# Side-chain changes in a nanobody against fumarylpyruvate hydrolase

The target, fumarylpyruvate hydrolase: MTNIQNIYCVGRNYVLHAKELNNKVPTSPFLFSKPSHALVEAAGQEVLLPGDRGSVHYEVELVVRIGKSYKKGMTVDELVDQMAIGIDFTLRDVQTELKKKAYPWLLAKGFPNSALLSRFVDFPGEEECKKGNFALVKNGEQVQLGNIKNLIFDLQTIIDFTSVHFGLGEGDIIFTGTPEGVGEIKNGDELSLLWKEEVLGQCSIKLG

The starting nanobody, numbered sequentially along its chain: EVQLVESGGGLVQAGGSLRLSCVASGISYGIYYMAWYRQPPGNERDWVATIIREKLLYADSVKGRFTVSRDNAKNTLYLQMNSLEPEDTATYYCWDIITLIWGQGTLVTVSS

Predicted structure:
């Protein structure tokens, strides 16, 4: 469950999220990655995020885990064995400056603890996932609610695109995109990651 | 190897209609992940429409006038263009979202 290899992330994969940040909807899957040092489990502990590099934003995402080596023609249901709910923490002010210079986003997306994950659960299949919502609760308030039925590029598109251009193998995970409602993290915020009303992970935030 | 070949372009009077075709070869996952773009003379390519499985998306400028469809048996993507305006004059391209491969394009000229 915990031997994670590559961390792929899909950006701008929900229409309303792209609109809220004044981004054009992408014409093909828009991918970036996070270093393995970015990983942190939401296991009830205090999570340290940068407090001196502008605002940090949350982005709740459904995360899929690749359970075996990709072979041409494999479906999502054959390839994905587990899922989690995660947060793609983003240094938003840093990201804005990188966008102005047309620079890669590693500095804004790849910092330590920027890939927060709940515990993994068995992947129920793509169609069954469309029947469930994932959510982020911050300080007792639901701030994001998502469903993969609203993905611009569905899971199969993401799998095929990633395989063609980058490769996919056992232990790779993919953050599949965030719905609208992203916002700033404050010191002391308490976060809960939900799947179908069940809390799969919790943590508190320290900005330092 | 993926190849995309557009056809059906030509000269048409304003208010007329054309149907463009894009024949795909070398795609193992079918023509479920395709888009149409157009490049007006002297301008950048503009997005026109996208088909992702059952989902259809259209640029505001063509909504209600253009329709995307496909024939999986013939590996062919179609763009039905109705109520054409001089502003629709462009070279039209189909594009495979997975492989990022473009067709060579087909020219549409709409005269006033």
């Amino acid at each position: 469950m915990t031997n994670i290899q590559n961390i792929y992330c899909v950006g701008r994969n929900y229409v309303l999220h792209a609109k809220e940040l004044n981004n054009k909807v992408p014409t093909s899957p828009f991918l970036f990655s996070k270093p393995s040092h970015a990983l942190v489990e939401a296991a009830g502990q205090e999570v340290l995020l940068p407090g001196d590099r502008g605002s940090v934003h949350y982005e709740v995402e459904l995360v899929v885990r690749i359970g075996k080596s990709y072979k041409k023609g494999m479906t999502v249901d054959e390839l994905v064995d587990q899922m989690a709910i995660g947060i793609d923490f983003t240094l938003r002010d840093v990201q804005t400056e990188l966008k102005k210079k047309a620079y890669p986003w590693l500095l804004a997306k790849g910092f330590p603890n920027s890939a927060l994950l709940s515990r993994f659960v068995d992947f129920p299949g793509e169609e069954e996932c469309k029947k469930g919502n994932f959510a982020l609760v911050k300080n007792g308030e639901q701030v994001q609610l998502g469903n993969i039925k609203n993905l611009i590029f569905d899971l199969q598109t993401i799998i095929d695109f990633t395989s063609v251009h980058f490769g996919l193998g056992e232990g790779d995970i993919i953050f599949t995109g965030t719905p609208e409602g992203v916002g700033e993290i404050k010191n002391g915020d308490e976060l809960s990651l939900l799947w179908k009303e069940e809390v799969l992970g919790q943590c508190s935030i320290k900005l330092g | 190897e993926v190849q995309l070949v557009e056809s059906g372009g030509g000269l048409v009077q304003a208010g007329g209609s054309l149907r463009l075709s894009c024949v795909a070869s070398g795609i193992s996952y079918g023509i479920y992940y395709m888009a149409w773009y157009r490049q007006p003379p002297g301008n950048e390519r503009d997005w026109v429409a996208t088909i992702i499985r059952e989902k259809l998306l259209y640029a505001d400028s063509v909504k209600g006038r253009f329709t995307v469809s496909r024939d999986n048996a013939k590996n062919t993507l179609y763009l039905q263009m109705n109520s054409l305006e001089p502003e629709d004059t462009a070279t039209y391209y189909c594009w495979d979202i997975i492989t990022l491969i473009w067709g060579q394009g087909t020219l549409v000229t709409v005269s006033s």

Every structure and binding outcome here comes from prediction, not measurement.

## Step 1: I97L and L100F

What these two CDR3 changes do to predicted binding is weaken it. In the starting design, the binder's I97 rests against target S28, and its L100 against target F161 and H165. The variant has no reliable modelled pose, so neither change can be singled out. The starting design remains the reference, the best design so far.

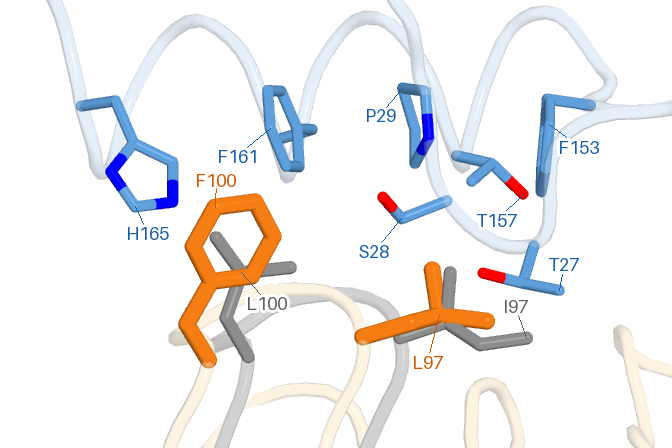
I97L and L100F near target S28, F161 and H165, with old side chains gray, new ones orange and target residues blue. These views use one predicted model apiece and draw its polar contacts as dashes; the discussion ignores those that don't recur across predictions.

## Step 2: Y29F and I52L

Together, Y29F and I52L are expected to leave the binder holding the target more tightly. In CDR1, Y29 only grazes target D160, whereas F29 packs against D160 and V164. Removing the hydroxyl may let the ring settle on this helix. In CDR2, L52 keeps isoleucine's contact with target F153 but not with I152.

Elsewhere, binder Y37 loses its hydrogen bond to target T27, and binder R53 stops packing on target D154 but escapes the like charge of K130. The two changes share the credit, and the variant becomes the reference.

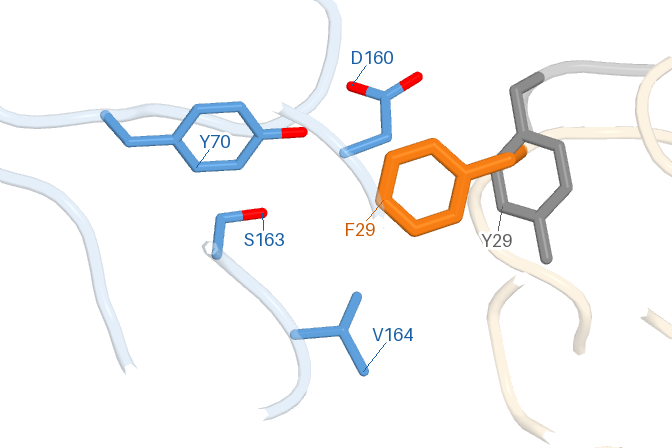
Y29F beside target Y70, D160, S163 and V164.

## Step 3: F29V and Y33F

This pair of CDR1 changes gives a far looser predicted binder than the reference. Valine offers less surface than the ring that covers target D160 and V164, and phenylalanine removes the hydroxyl from Y33, which lies against target T157. Either could matter, but no credible pose emerges to distinguish them. Both are discarded.

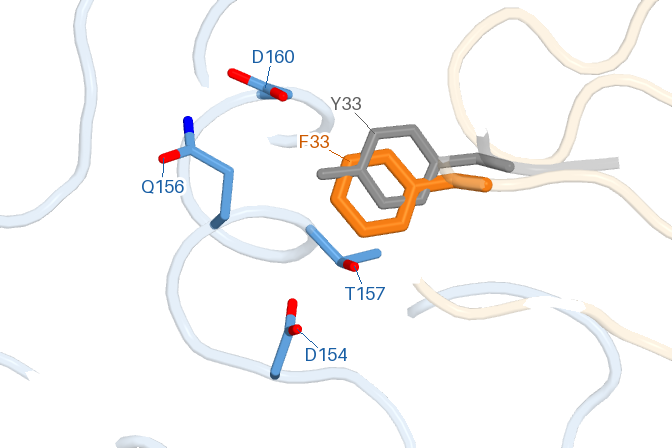
Y33F near target D154, Q156, T157 and D160.

## Step 4: S28T

What S28T does to modelled binding is strengthen it. The binder's S28, in CDR1, only brushes target K72, while T28 hydrogen-bonds to it through the backbone. Since the side chain does not make this bond, the branched threonine may help by positioning the loop. The change joins the reference.

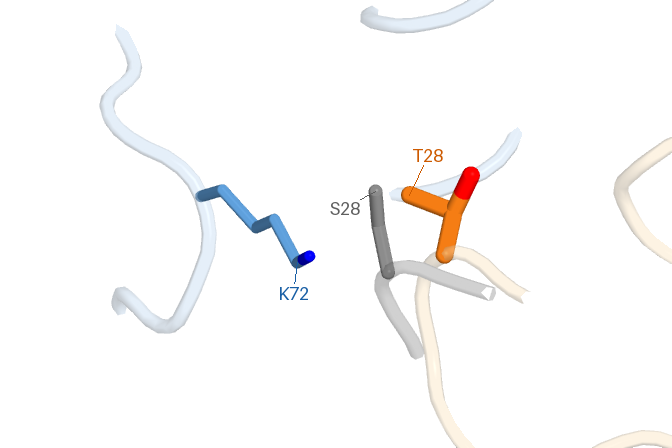
S28T beside target K72.

## Step 5: I98R

I98R is predicted to leave the binder gripping the target far less tightly. In CDR3, I98 packs against target D160, F161 and V164, and its backbone hydrogen-bonds to H165. Arginine yields no dependable pose. A long, charged side chain probably suits this largely hydrophobic patch poorly, despite the nearby aspartate. I98 stays.

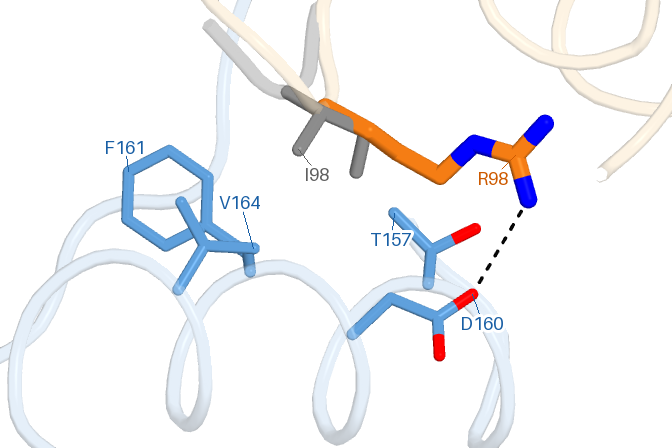
I98R near target T157, D160, F161 and V164.

## Step 6: R53L

With R53L, in CDR2, the result is a much looser predicted binder than the reference. R53 lies against target Q156, and in the starting design it forms salt bridges with target E126 and D154. Leucine gives no convincing pose, plausibly because it lacks the reach and charge for this acidic neighbourhood. R53 stays.

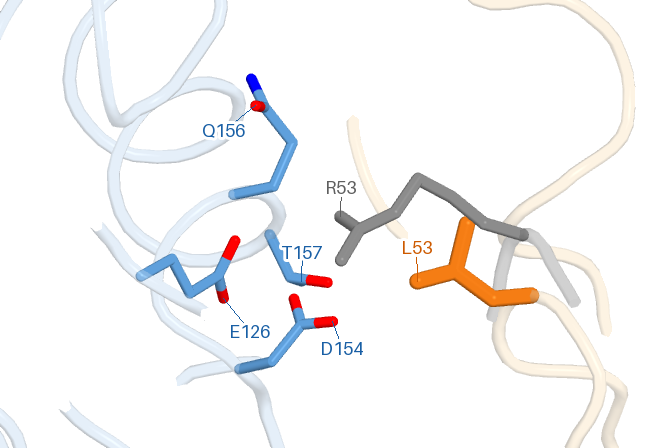
R53L near target E126, D154, Q156 and T157.

## Step 7: L52Y

The computed effect of L52Y is to weaken binding. In the current reference, L52 only skims target I152, F153 and T157. Tyrosine packs against F153 and T157 and hydrogen-bonds to T157 and the backbone of I152 and D154, while binder I98 also gains contact with T157.

CDR1, however, loses the T28 backbone bond and F29 packing with target K72, along with a hydrogen bond from Y33 to target D160. The larger ring may shift the binder, so that local gains cost more elsewhere. L52 stays.

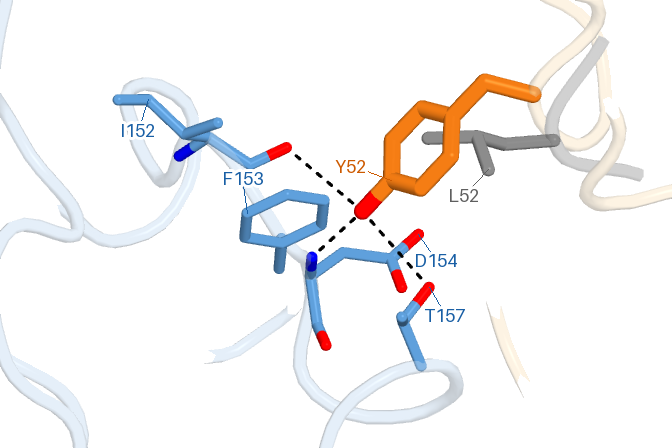
L52Y beside target I152, F153, D154 and T157.

## Step 8: R53N

R53N is expected to leave the binder attached less tightly. Asparagine loses arginine's contact with target Q156 and makes no lasting replacement. Binder I98 gains target T157, but F29 leaves target K72, and the hydrogen bonds from Y33 to target D160 and from W95 to the target's T27 backbone disappear. As with leucine, a shorter, neutral side chain seems inadequate here. The reference is unchanged.

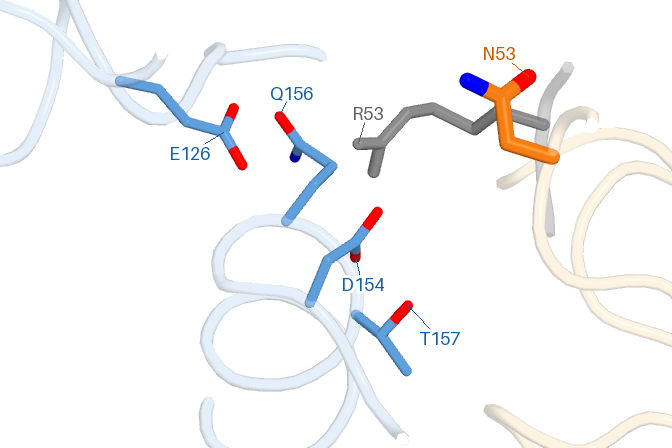
R53N near target E126, D154, Q156 and T157.

## Step 9: L57G

The design carrying L57G is a tighter predicted binder than the reference. Neither leucine nor glycine at this CDR2 position touches the target consistently, so contacts do not explain the gain. Glycine's backbone freedom could help the loop adjust. The variant becomes the reference.

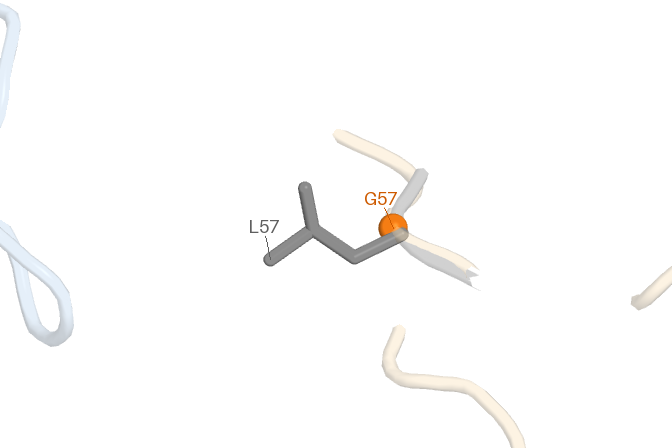
L57G, with no target residue close enough to be drawn.

## Step 10: T99D

What T99D does to predicted binding is strengthen it greatly. This CDR3 position makes no sustained target contact before or after, and the contacts again leave the result unexplained. Aspartate might influence the loop that presents the binder's I98 and L100, but that is conjecture. The change is carried into the reference.

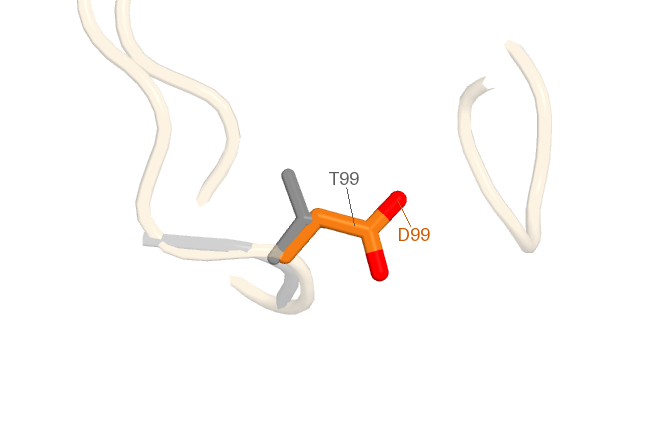
T99D, with no target residue near enough to show.

## Step 11: F29W and Y33F

In the model, F29W with Y33F leaves the binder holding on far less tightly. Tryptophan keeps phenylalanine's contacts with target K72, D160 and V164 and adds Y70 and G73. F33 still rests on target T157 but loses both the packing and the hydrogen bond with D160, and binder R53 loses its hydrogen bond to T157.

The missing hydroxyl is a plausible cause, although tryptophan's bulk cannot be excluded. Neither change is kept.

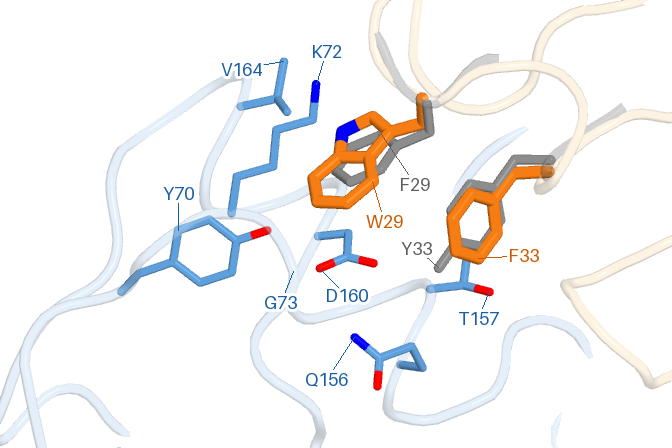
F29W and Y33F near target Y70, K72, G73, T157, D160 and V164.

## Step 12: Y33H and W95N

Combining Y33H with W95N produces a far looser predicted binder than the reference. Histidine retains the contact with target T157 and the hydrogen bond to D160, but no longer packs on D160. In CDR3, W95 packs on target T27 and hydrogen-bonds to its backbone and to target S28, whereas the small asparagine scarcely reaches T27.

Binder T28, K55 and W102 gain contacts, but L52 leaves target F153, and R53 loses its bonds to target D154 and T157. Removing tryptophan's broad ring probably contributes, though its effect is not isolated. Both changes are dropped.

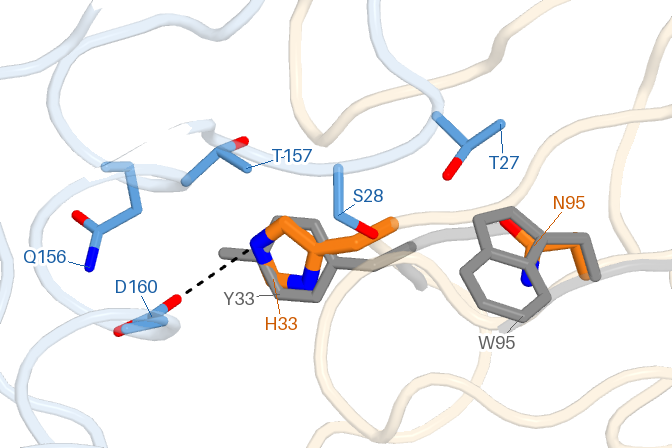
Y33H and W95N near target T27, S28, T157 and D160.

## Step 13: Y33L

What Y33L does to computed binding is weaken it. Leucine makes only glancing contact with target T157 and D160, and its side chain cannot hydrogen-bond. Binder R53 forms a salt bridge with D160 but gives up its bonds to target D154 and T157. This single change suggests that tyrosine's ring and hydroxyl serve the site better than an aliphatic group. Y33 stays.

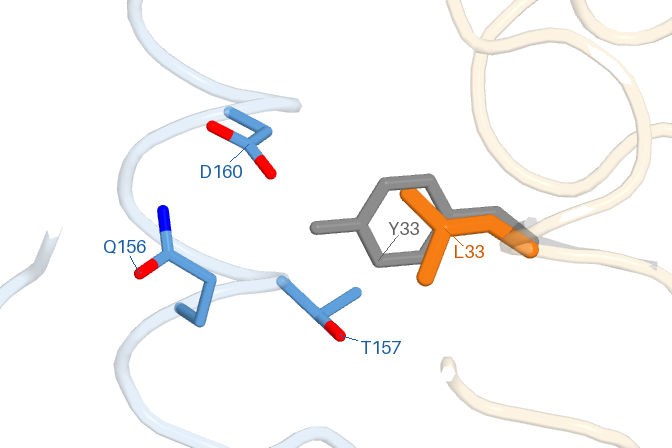
Y33L beside target Q156, T157 and D160.

## Step 14: T28V and Y33E

T28V and Y33E are predicted to leave the binder less tightly bound. Valine, also branched, preserves the backbone hydrogen bond to target K72. Glutamate still packs on target T157, but replaces the hydrogen bond to D160 with a nearby like charge. Repulsion is the likelier explanation, although the changes are not separated. The reference stands.

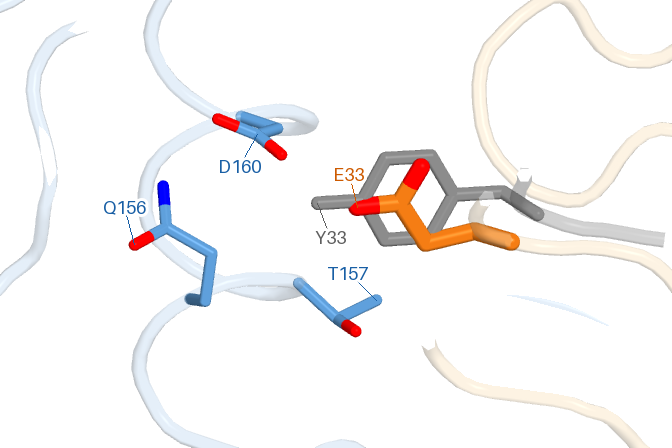
Y33E beside target Q156, T157 and D160.

## Step 15: F29K and I97T

The variant with F29K and I97T is a much looser modelled binder than the reference. Threonine preserves isoleucine's packing on target S28 and F153 and its backbone bond to S28. Lysine hydrogen-bonds to target Y70 and packs and forms a salt bridge with D160, but abandons K72 and V164.

The bonds from binder T28 to target K72 and from binder R53 to target T157 also vanish. The new polar contacts may be poor compensation for the ring, though I97T could contribute. Neither change is retained.

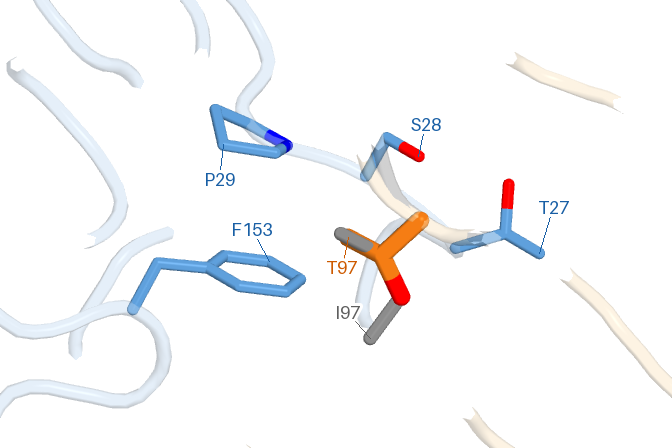
I97T near target T27, S28, P29 and F153.

## Step 16: F29H

The predicted effect of F29H is to weaken binding sharply. Where phenylalanine covers target K72, D160 and V164, histidine merely grazes K72. Binder L52 also loses target F153, and binder R53 its hydrogen bond to target T157. A smaller, more polar ring apparently cannot replace phenylalanine's hydrophobic face. F29 stays.

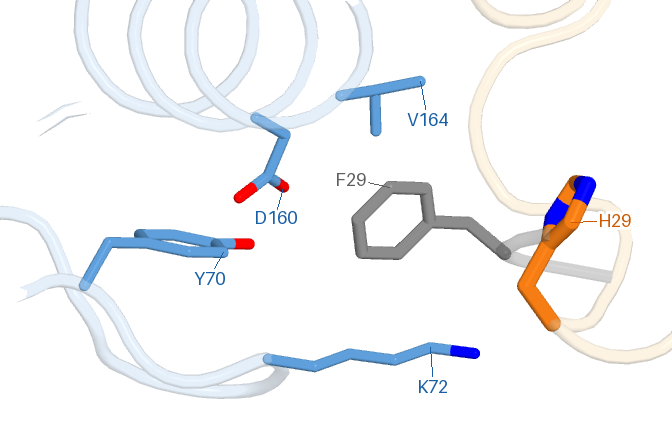
F29H near target Y70, K72, D160 and V164.

## Step 17: L52P

L52P is expected to leave the binder holding the target less tightly. Proline loses leucine's packing against target F153, and neighbouring R53 loses its hydrogen bond to target T157. Proline's short reach and constrained backbone may both disturb CDR2. L52 stays.

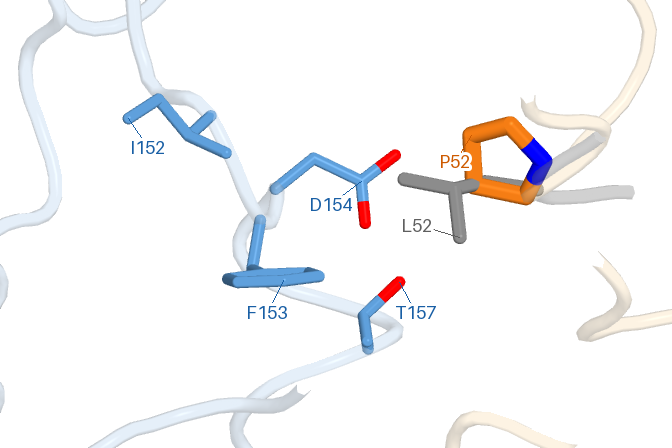
L52P near target I152, F153, D154 and T157.

## The resulting design

The best design is the reference from step 10, carrying S28T, Y29F, I52L, L57G and T99D. It has a confidently modelled interface and is predicted to bind far better than the start.

Its sequence: EVQLVESGGGLVQAGGSLRLSCVASGITFGIYYMAWYRQPPGNERDWVATILREKLGYADSVKGRFTVSRDNAKNTLYLQMNSLEPEDTATYYCWDIIDLIWGQGTLVTVSS

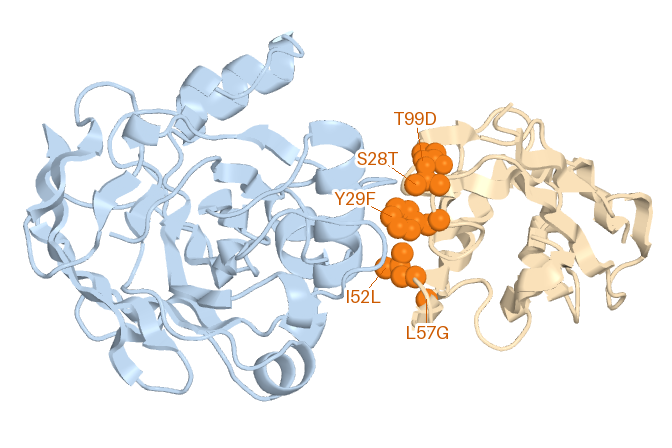
The final complex, with the target pale blue, the binder pale orange and side chains that differ from the start as orange spheres.

## What the target wants from a binder

The predictions favor hydrophobic cover for the helical surface around target D160, F161, V164 and H165, supplied by binder F29, I98 and L100. Beside it, they favor tyrosine at binder position 33, packing on target T157 and hydrogen-bonding to D160, and a long, positive R53 reaching target D154, Q156 and T157. A medium-sized aliphatic residue at binder position 52 suits target F153.

On the target's loops, the favored design places W95 and I97 against target T27 and S28, and the backbone of binder T28 against target K72. Binder Y37, E44 and K55 add contacts with target T27, K24 and L151, although these three binder positions are never varied. Glycine at 57 and aspartate at 99 are favored without steady target contact.

The predictions discourage histidine at 29, arginine at 98, shorter neutral residues at 53, tyrosine or proline at 52, and leucine at 33. Evidence against an acid at 33 or a small residue at 95 comes only from paired changes. Extra contacts at one position are not enough when established ones are lost elsewhere.